A binder for this site on the MaoC like domain protein must recognize a surface of beta strands and loops where nonpolar side chains and glycines lie among charged and polar residues. Covering such a surface displaces water, so the chemical problem is which groups to bury and which to supply with new partners.

Target sequence: MTSPGLHVANPDGFWLDDLAVGMRFHSPVVLLREEDIIAFAEQFDPQTFHLSVTAARDSFFAGLAASGWHTAALSMKLLAQALPLATGIIGKGVEIEWPSPTRPNDELGVVARIDTITPSKSRPGRGSITVGYQTLNQNGDIRQRARITLIGWRRDVGAQAAAPGAESGEKAIKRGESR

Starting minibinder, 73 residues: SSDYLTPKQIKKLENTDDPELKRLFKEYRKYEGKGPEKAEKLAKVLKKKLINFIFEEVFRKSPNLFGEPEEEE

Folding the sequences together gives this model.
């Protein structure tokens, strides 16, 4: 009856049957500050060119740059805002490129498009969704290009698994810009 | 501050064919240096619209946002 681990994270979010190949999404814009870059690097990628403005000036990056992993983490937050899946973003894998370094005072936003939707043959109501996405700053500089494979469920299966008296017909939510 | 628009953004606004951006940019220029609160408010609106325009341009230019594995970026 109930599937282990199926959770409705966003009741007004997108179910698999709400999506189609070619659908486009974009996130709000967020400002990335120097102190945010340093804080992330201290915890997760403590390279001198991500920690010290002075050291970074003399480095390959020719100035302070955010860790690529910081850009990836922020891009995931933005993607979740652009594409709030009903069951949350559950990734199977991701391919990432960093075409240019992310800088202090970048205003970052994510654009995304559904590339493929592949229903599971062995698990009815479930499918894989590939999503291409790019992270751009306020000038159109591409800080990240990525493709992620996600797991999604149709509403009827998710509604049965989460709540036997399901709220069918829920509208897709559109998270605004804030936050 | 008065620096909400970068030089690249200003250049794009000067060369835009979009009627709404043209109208808003003319209004921004009218208040630039004369009404700083009004100019800043207009700059914020212009920045948002320009960023959305950049997002749409990415979709138009690149049907595959990640690109094929063998493309020459």
């Amino acid at each position: 009856m109930t599937s282990p681990g199926l959770h409705v994270a966003n009741p007004d979010g997108f179910w698999l049957d709400d999506l189609a190949v070619g659908m486009r999404f974009h996130s709000p814009v967020v400002l990335l500050r120097e102190e945010d870059i340093i804080a992330f690097a201290e915890q997760f990628d403590p390279q001198t060119f991500h920690l010290s403005v002075t050291a970074a000036r003399d480095s390959f990056f020719a100035g302070l740059a955010a860790s690529g992993w910081h850009t990836a983490a922020l891009s995931m937050k933005l993607l979740a805002q652009a594409l709030p899946l009903a069951t949350g973003i559950i990734g199977k894998g991701v391919e990432i490129e960093w075409p240019s370094p992310t800088r202090p005072n970048d205003e970052l936003g994510v654009v995304a498009r559904i590339d493929t939707i592949t229903p599971s043959k062995s698990r009815p109501g479930r499918g894989s969704i590939t999503v291409g996405y790019q992270t751009l700053n306020q000038n159109g500089d591409i800080r990240q290009r990525a493709r992620i494979t996600l797991i999604g469920w149709r509403r009827d299966v998710g509604a049965q698994a989460a709540a036997p008296g399901a709220e069918s017909g829920e509208k897709a939510i559109k998270r605004g810009e804030s936050r | 501050s008065s620096d909400y628009l970068t030089p690249k953004q200003i250049k794009k606004l000067e060369n835009t064919d979009d009627p709404e951006l043209k109208r808003l940019f003319k209004e921004y220029r009218k208040y630039e240096g004369k009404g700083p609160e009004k100019a800043e408010k207009l700059a914020k609106v212009l920045k948002k619209k320009l960023i959305n325009f950049i997002f749409e341009e990415v979709f138009r230019k690149s049907p595959n946002l990640f690109g094929e594995p063998e493309e020459e970026e």

All structures and binding effects here come from a computer model's assessment of the interface, not from measurement. Each mutant is made from and compared with the template, the best design so far. Edited residues belong to the binder, and the partners they touch belong to the target.

The first mutant is Gln9Ser + Ile54Ser. Gln9, in helix 1, hydrogen-bonds to the backbone of Gln138, while Ile54, in helix 3, rests on Gly140. The pair is computed to be unfavorable, and the starting design remains the template. No reliable bound arrangement emerges, so lost reach by either short serine is only a possible cause.

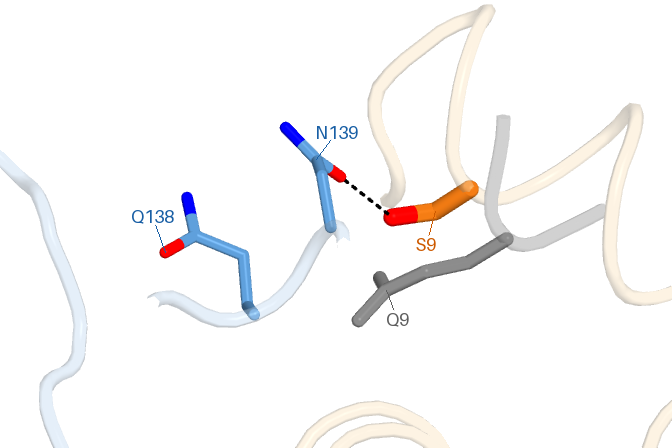
Gln9Ser near target Gln138 and Asn139, with the old side chain gray, the new one orange and target residues blue. The close-ups each come from a single predicted structure, whose polar contacts are dashed; the discussion ignores those that don't recur across predictions.

Ile51Met alters a helix 3 residue that touches target Val29. The modelled interface improves, and this mutant becomes the template. Met51 keeps Val29 and also reaches Leu136 and Asn137. Its longer, flexible chain probably fits this surface well enough to offset the loss of binder Gln9's hydrogen bond and binder Phe55's contact with Leu136.

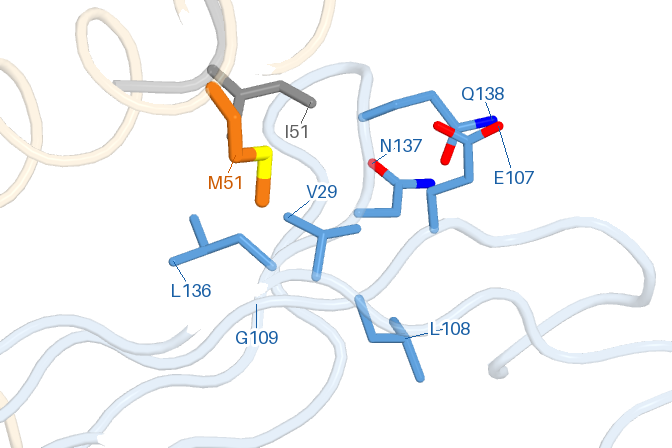
Ile51Met with target Val29, Leu136 and Asn137.

In Gln9Asn + Phe59Arg, the original glutamine only grazes Gln138, whereas Phe59 of helix 3 lies against Arg24, Val111 and Ala112 and makes a backbone hydrogen bond with Arg113. The calculation strongly disfavors the mutant and cannot place it with confidence. A positive charge between target arginines is a plausible cause, although the edits are not separated.

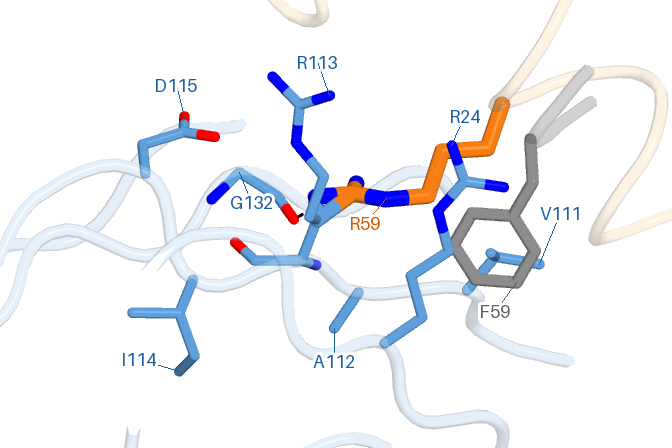
Phe59Arg with target Arg24, Val111, Ala112 and Arg113.

Ile54Val removes one carbon from the side chain covering Gly140. This is expected to reduce affinity. Val54 only brushes Leu136 and Gly140, suggesting that the binder needs a longer side chain to meet a glycine, which has none.

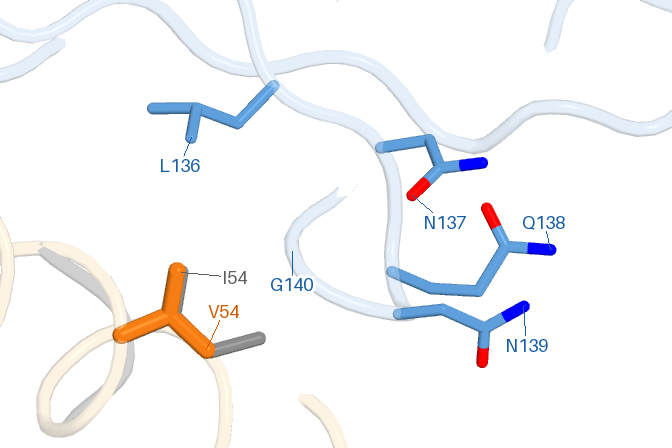
Ile54Val beside the target segment from Leu136 to Gly140.

Phe59Trp + Leu65Pro changes the ring on Arg24, Val111 and Ala112 together with a leucine in the loop after helix 3. Leu65 contacts Val111, Ala112, Arg113, Gly132 and Gln134, with a backbone hydrogen bond to the last. The modelled interface deteriorates. Trp59 retains the ring's packing partners, but Pro65 scarcely meets Gln134 and Arg145, and backbone bonds from binder positions 59, 62 and 65 disappear. Proline, rigid and lacking an amide hydrogen, may be the greater liability.

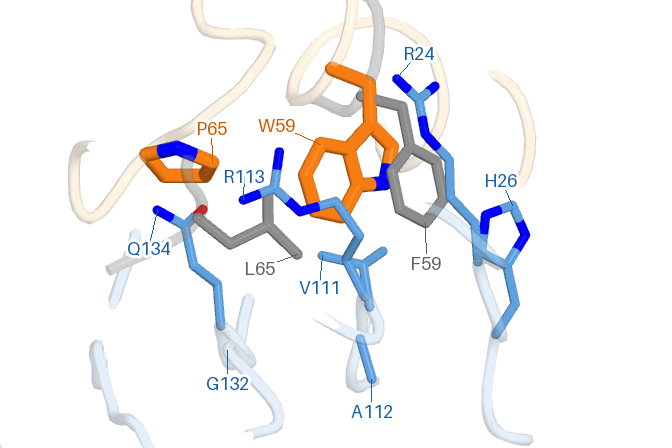
Phe59Trp + Leu65Pro with target Arg24, Val111, Arg113 and Gln134.

Phe55Leu + Phe59Tyr edits Phe59 along with its neighbor one helical turn away, which covers target His26, Gly109 and Val111. The combination is predicted to be very harmful. Leu55 touches only Leu136, Tyr59 touches only Arg24, and binder Met51, Ser62 and Leu65 also lose contacts. The two phenylalanines apparently help seat the helix and the loop beyond it.

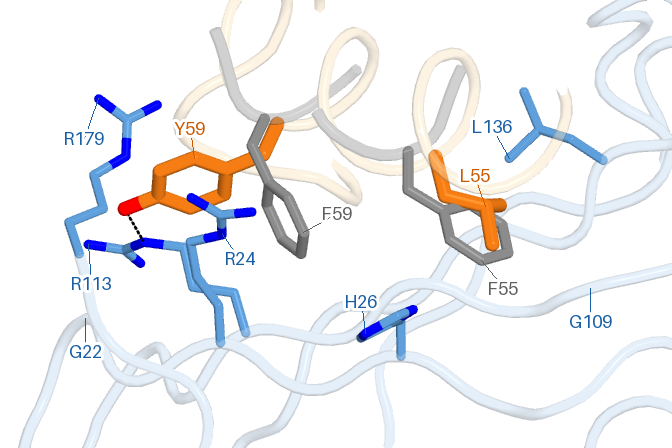
Phe55Leu + Phe59Tyr with target Arg24, His26, Gly109 and Leu136.

Ile54Leu places an isomer of the original residue over Gly140. The edit is predicted to be harmless but offers no gain, so Ile54 stays. Leucine preserves the contact that valine weakened, which implies that reach matters more here than branching.

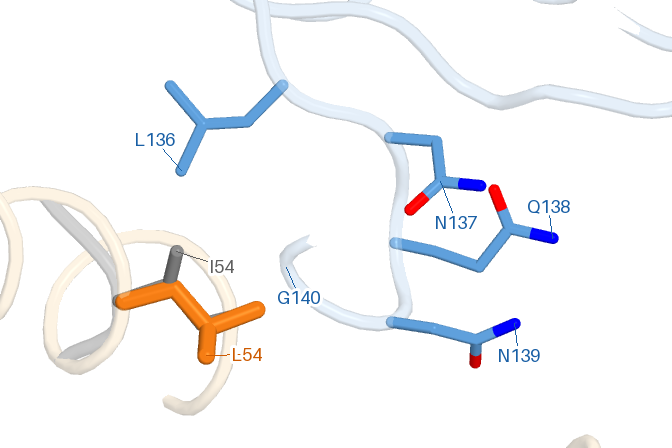
Ile54Leu beside target Leu136, Asn139 and Gly140.

Phe55Arg + Phe66Leu replaces the ring on His26, Gly109 and Val111 and a loop ring lying against Glu95, Glu97, Arg145, Ala146 and Arg147. The result is computed to be highly unfavorable. There is no dependable model of the new contacts, but burying a charge at 55 or losing ring surface at 66 could each contribute.

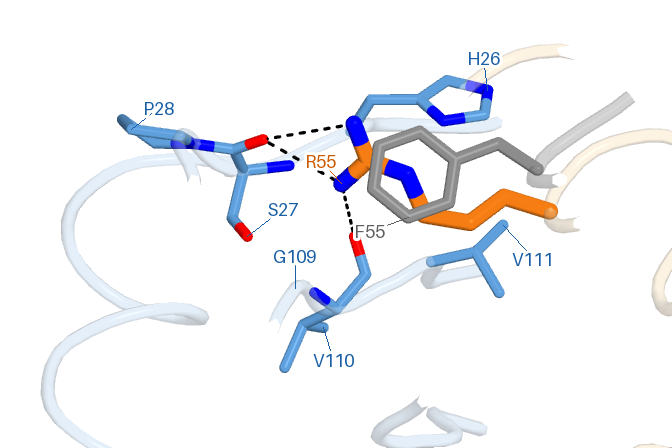
Phe55Arg with target His26, Gly109 and Val111.

Lys8Leu + Phe66Ile changes the same loop ring and a helix 1 lysine that touches Asn139. This mutant is disfavored by the calculation. Leu8 still meets Asn139, while Ile66 contacts Gly132, Ala146 and Arg147 but leaves both glutamates and Arg145. Helix 3 gains some contacts, and binder Ser62 loses its bond to Arg113. A flat ring may span these long charged side chains better than a branched group can.

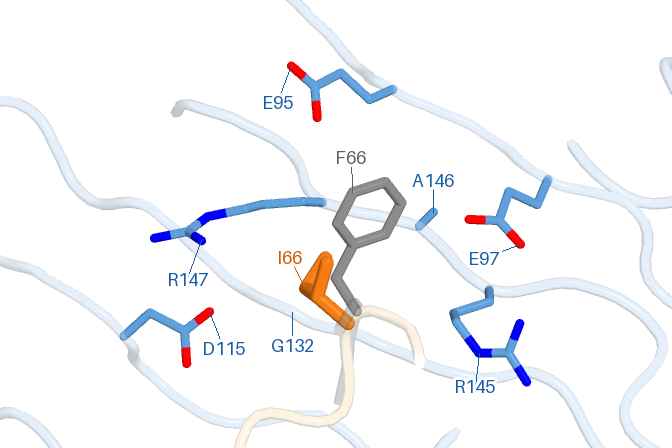
Phe66Ile with target Glu95, Glu97, Arg145 and Arg147.

Gly35Asp + Leu42Val involves a loop residue and a helix 3 residue, neither in steady contact with the target. Together the edits are expected to enhance affinity, and both enter the template. The new residues make no steady contact either, so the interface does not explain the gain. An effect on the binder's own fold is possible.

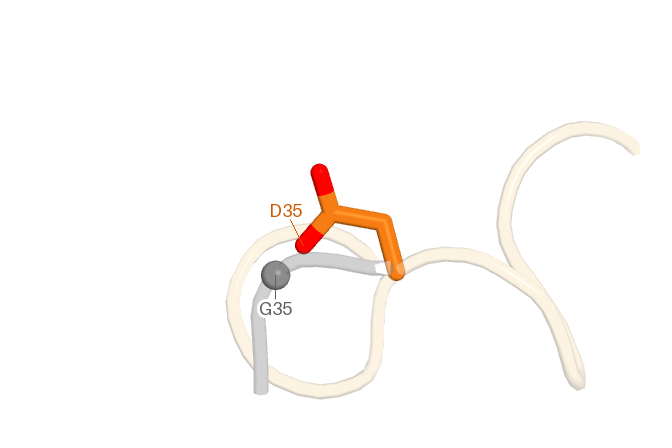
Gly35Asp, with no target residue near enough to draw.

Tyr28Leu + Gly67Glu changes helix 2 and the C-terminal loop at positions without a regular target partner. The modelled interface improves, and both edits are carried forward. Glu67 lightly touches Arg145, binder Phe55 regains Leu136, and Leu28 still has no partner. Attraction to the arginine may help, but neither edit can be credited alone.

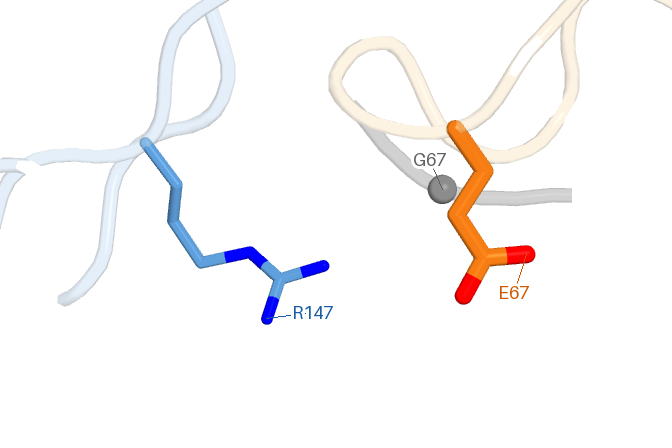
Gly67Glu near target Arg147.

In Asn64Ile + Leu65Gln, the loop asparagine originally skims Arg113 and Arg147, while Leu65 spans two target strands, Val111 to Arg113 and Gly132 to Gln134. A large loss of affinity is predicted. The binder shifts, with Ile64 taking over Gly132 to Gln134 and Gln65 finding no steady partner. Binder Asn52 gains His26, but binder Lys8, Ile54 and Phe59 lose contacts. The patch seems to recruit the nearest nonpolar side chain at the expense of the fit elsewhere.

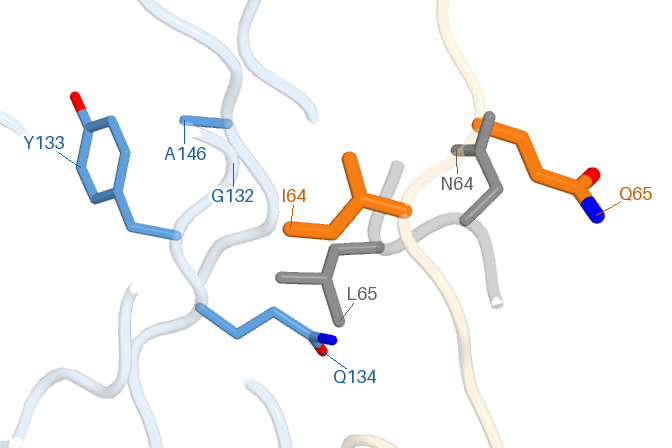
Asn64Ile + Leu65Gln near target Gly132, Tyr133 and Gln134, with the old binder laid onto the new pose.

Ser62Met + Leu65Lys alters that leucine and the loop serine that makes a backbone hydrogen bond with Arg113. The pair is computed to be unfavorable. Met62 rests against Arg113 without the bond, Lys65 merely grazes Arg147, and helix 3 contacts rearrange. A charged lysine is probably hard to bury where leucine sat.

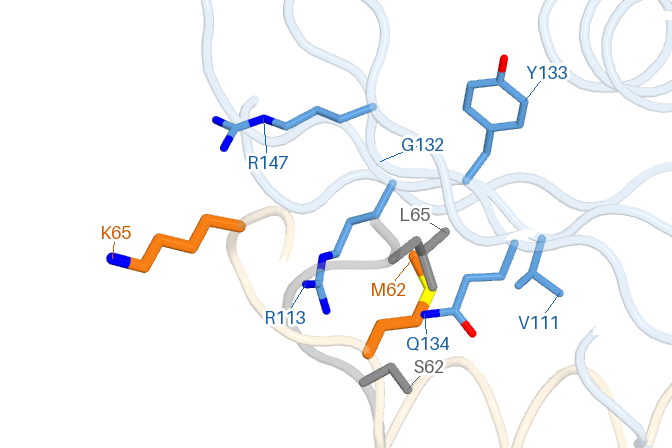
Ser62Met + Leu65Lys near target Arg113, Gln134 and Arg147, with the old binder superimposed on the new pose.

Thr6Leu + Ser62Gln replaces two hydrogen-bonding loop residues, the partners of Asn139 and Arg113 respectively. The modelled interface deteriorates sharply. Gln62 keeps the backbone bond and adds a hydrogen bond to Gln134, but Leu6 loses touch with the target. Nearby contacts shift, and binder Lys8 gives up Asn139 and a salt bridge to Asp141. This suggests, without isolating the edit, that Thr6 positions the start of helix 1.

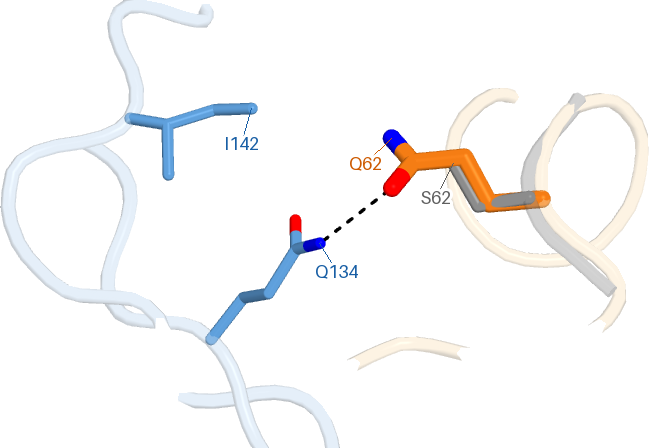
Ser62Gln with target Gln134 and Ile142.

Lys8Asn + Pro63Asn changes the lysine paired with Asp141 and a loop proline that makes a backbone hydrogen bond with Arg113. These edits are predicted to be harmful. Asn63 retains the bond and Asn8 still touches Asn139, but the salt bridge is gone. Lost charge pairing, a more flexible loop, or both could be responsible.

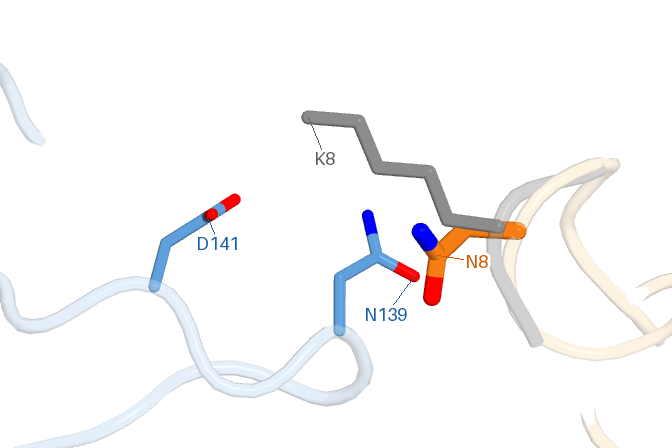
Lys8Asn with target Asn139 and Asp141.

Ile54Lys + Leu65His exchanges the isoleucine on Gly140 and the leucine spanning two strands. The mutant is strongly disfavored by the calculation. Lys54 contacts Asn139 and Gly140, whereas His65 keeps only Gly132 and Gln134, without the backbone bond. As with the other Leu65 replacements, uncovering Val111 and Ala112 is a likely cost.

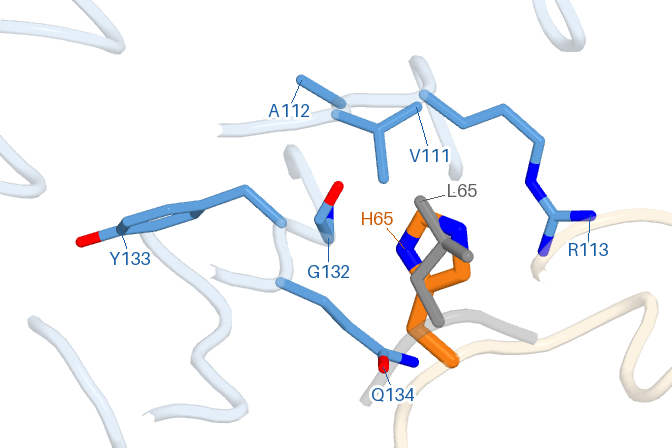
Leu65His with target Val111 to Arg113 and Gly132 to Gln134.

Val58Thr introduces a hydroxyl where helix 3 touches Leu136. Predicted affinity is essentially unchanged, and the template keeps valine. Thr58 makes the same contact, presumably because the two side chains have nearly the same shape.

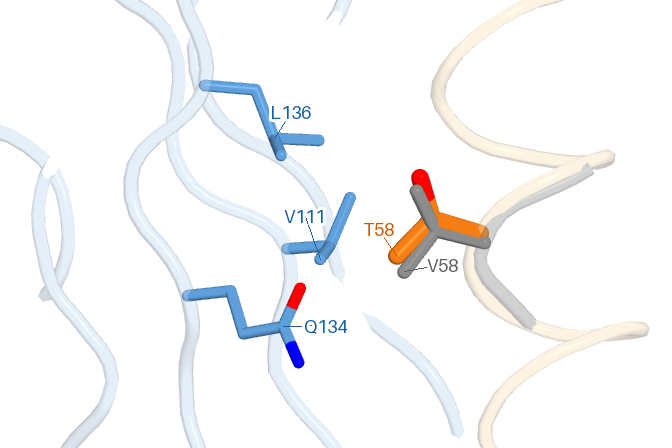
Val58Thr with target Val111, Gln134 and Leu136.

The best design overall carries Tyr28Leu + Gly35Asp + Leu42Val + Ile51Met + Gly67Glu. It is computed to be far more favorable than the start, and its interface is modelled with confidence.

Final sequence: SSDYLTPKQIKKLENTDDPELKRLFKELRKYEGKDPEKAEKVAKVLKKKLMNFIFEEVFRKSPNLFEEPEEEE

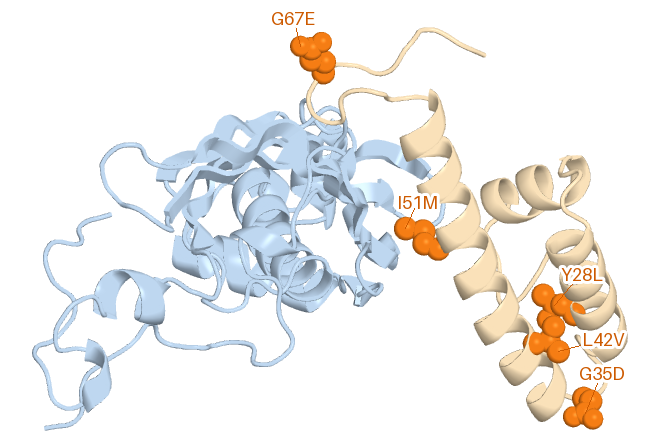
The final complex, with the target pale blue, the binder pale orange and side chains that differ from the start as orange spheres.

For this target, the predictions favor a nonpolar core supplied by binder helix 3 and the following loop: phenylalanines at 55, 59 and 66, and leucine at 65 across the strands bearing target Val111 and Gly132. The evidence for these four comes from paired edits. Single edits support methionine at 51, isoleucine or leucine at 54, and either valine or threonine at 58.

Around that core, the favored design pairs binder Thr6 with target Asn139 and binder Lys8 with target Asp141, keeps the loop's backbone bonds to target Arg113 and Gln134, and brings an acidic tail toward target Arg145. The calculations argue against shortening residue 54, putting charged or polar groups in place of the core phenylalanines or leucine, placing proline at 65, and giving up the polar pairings at the edge of the site.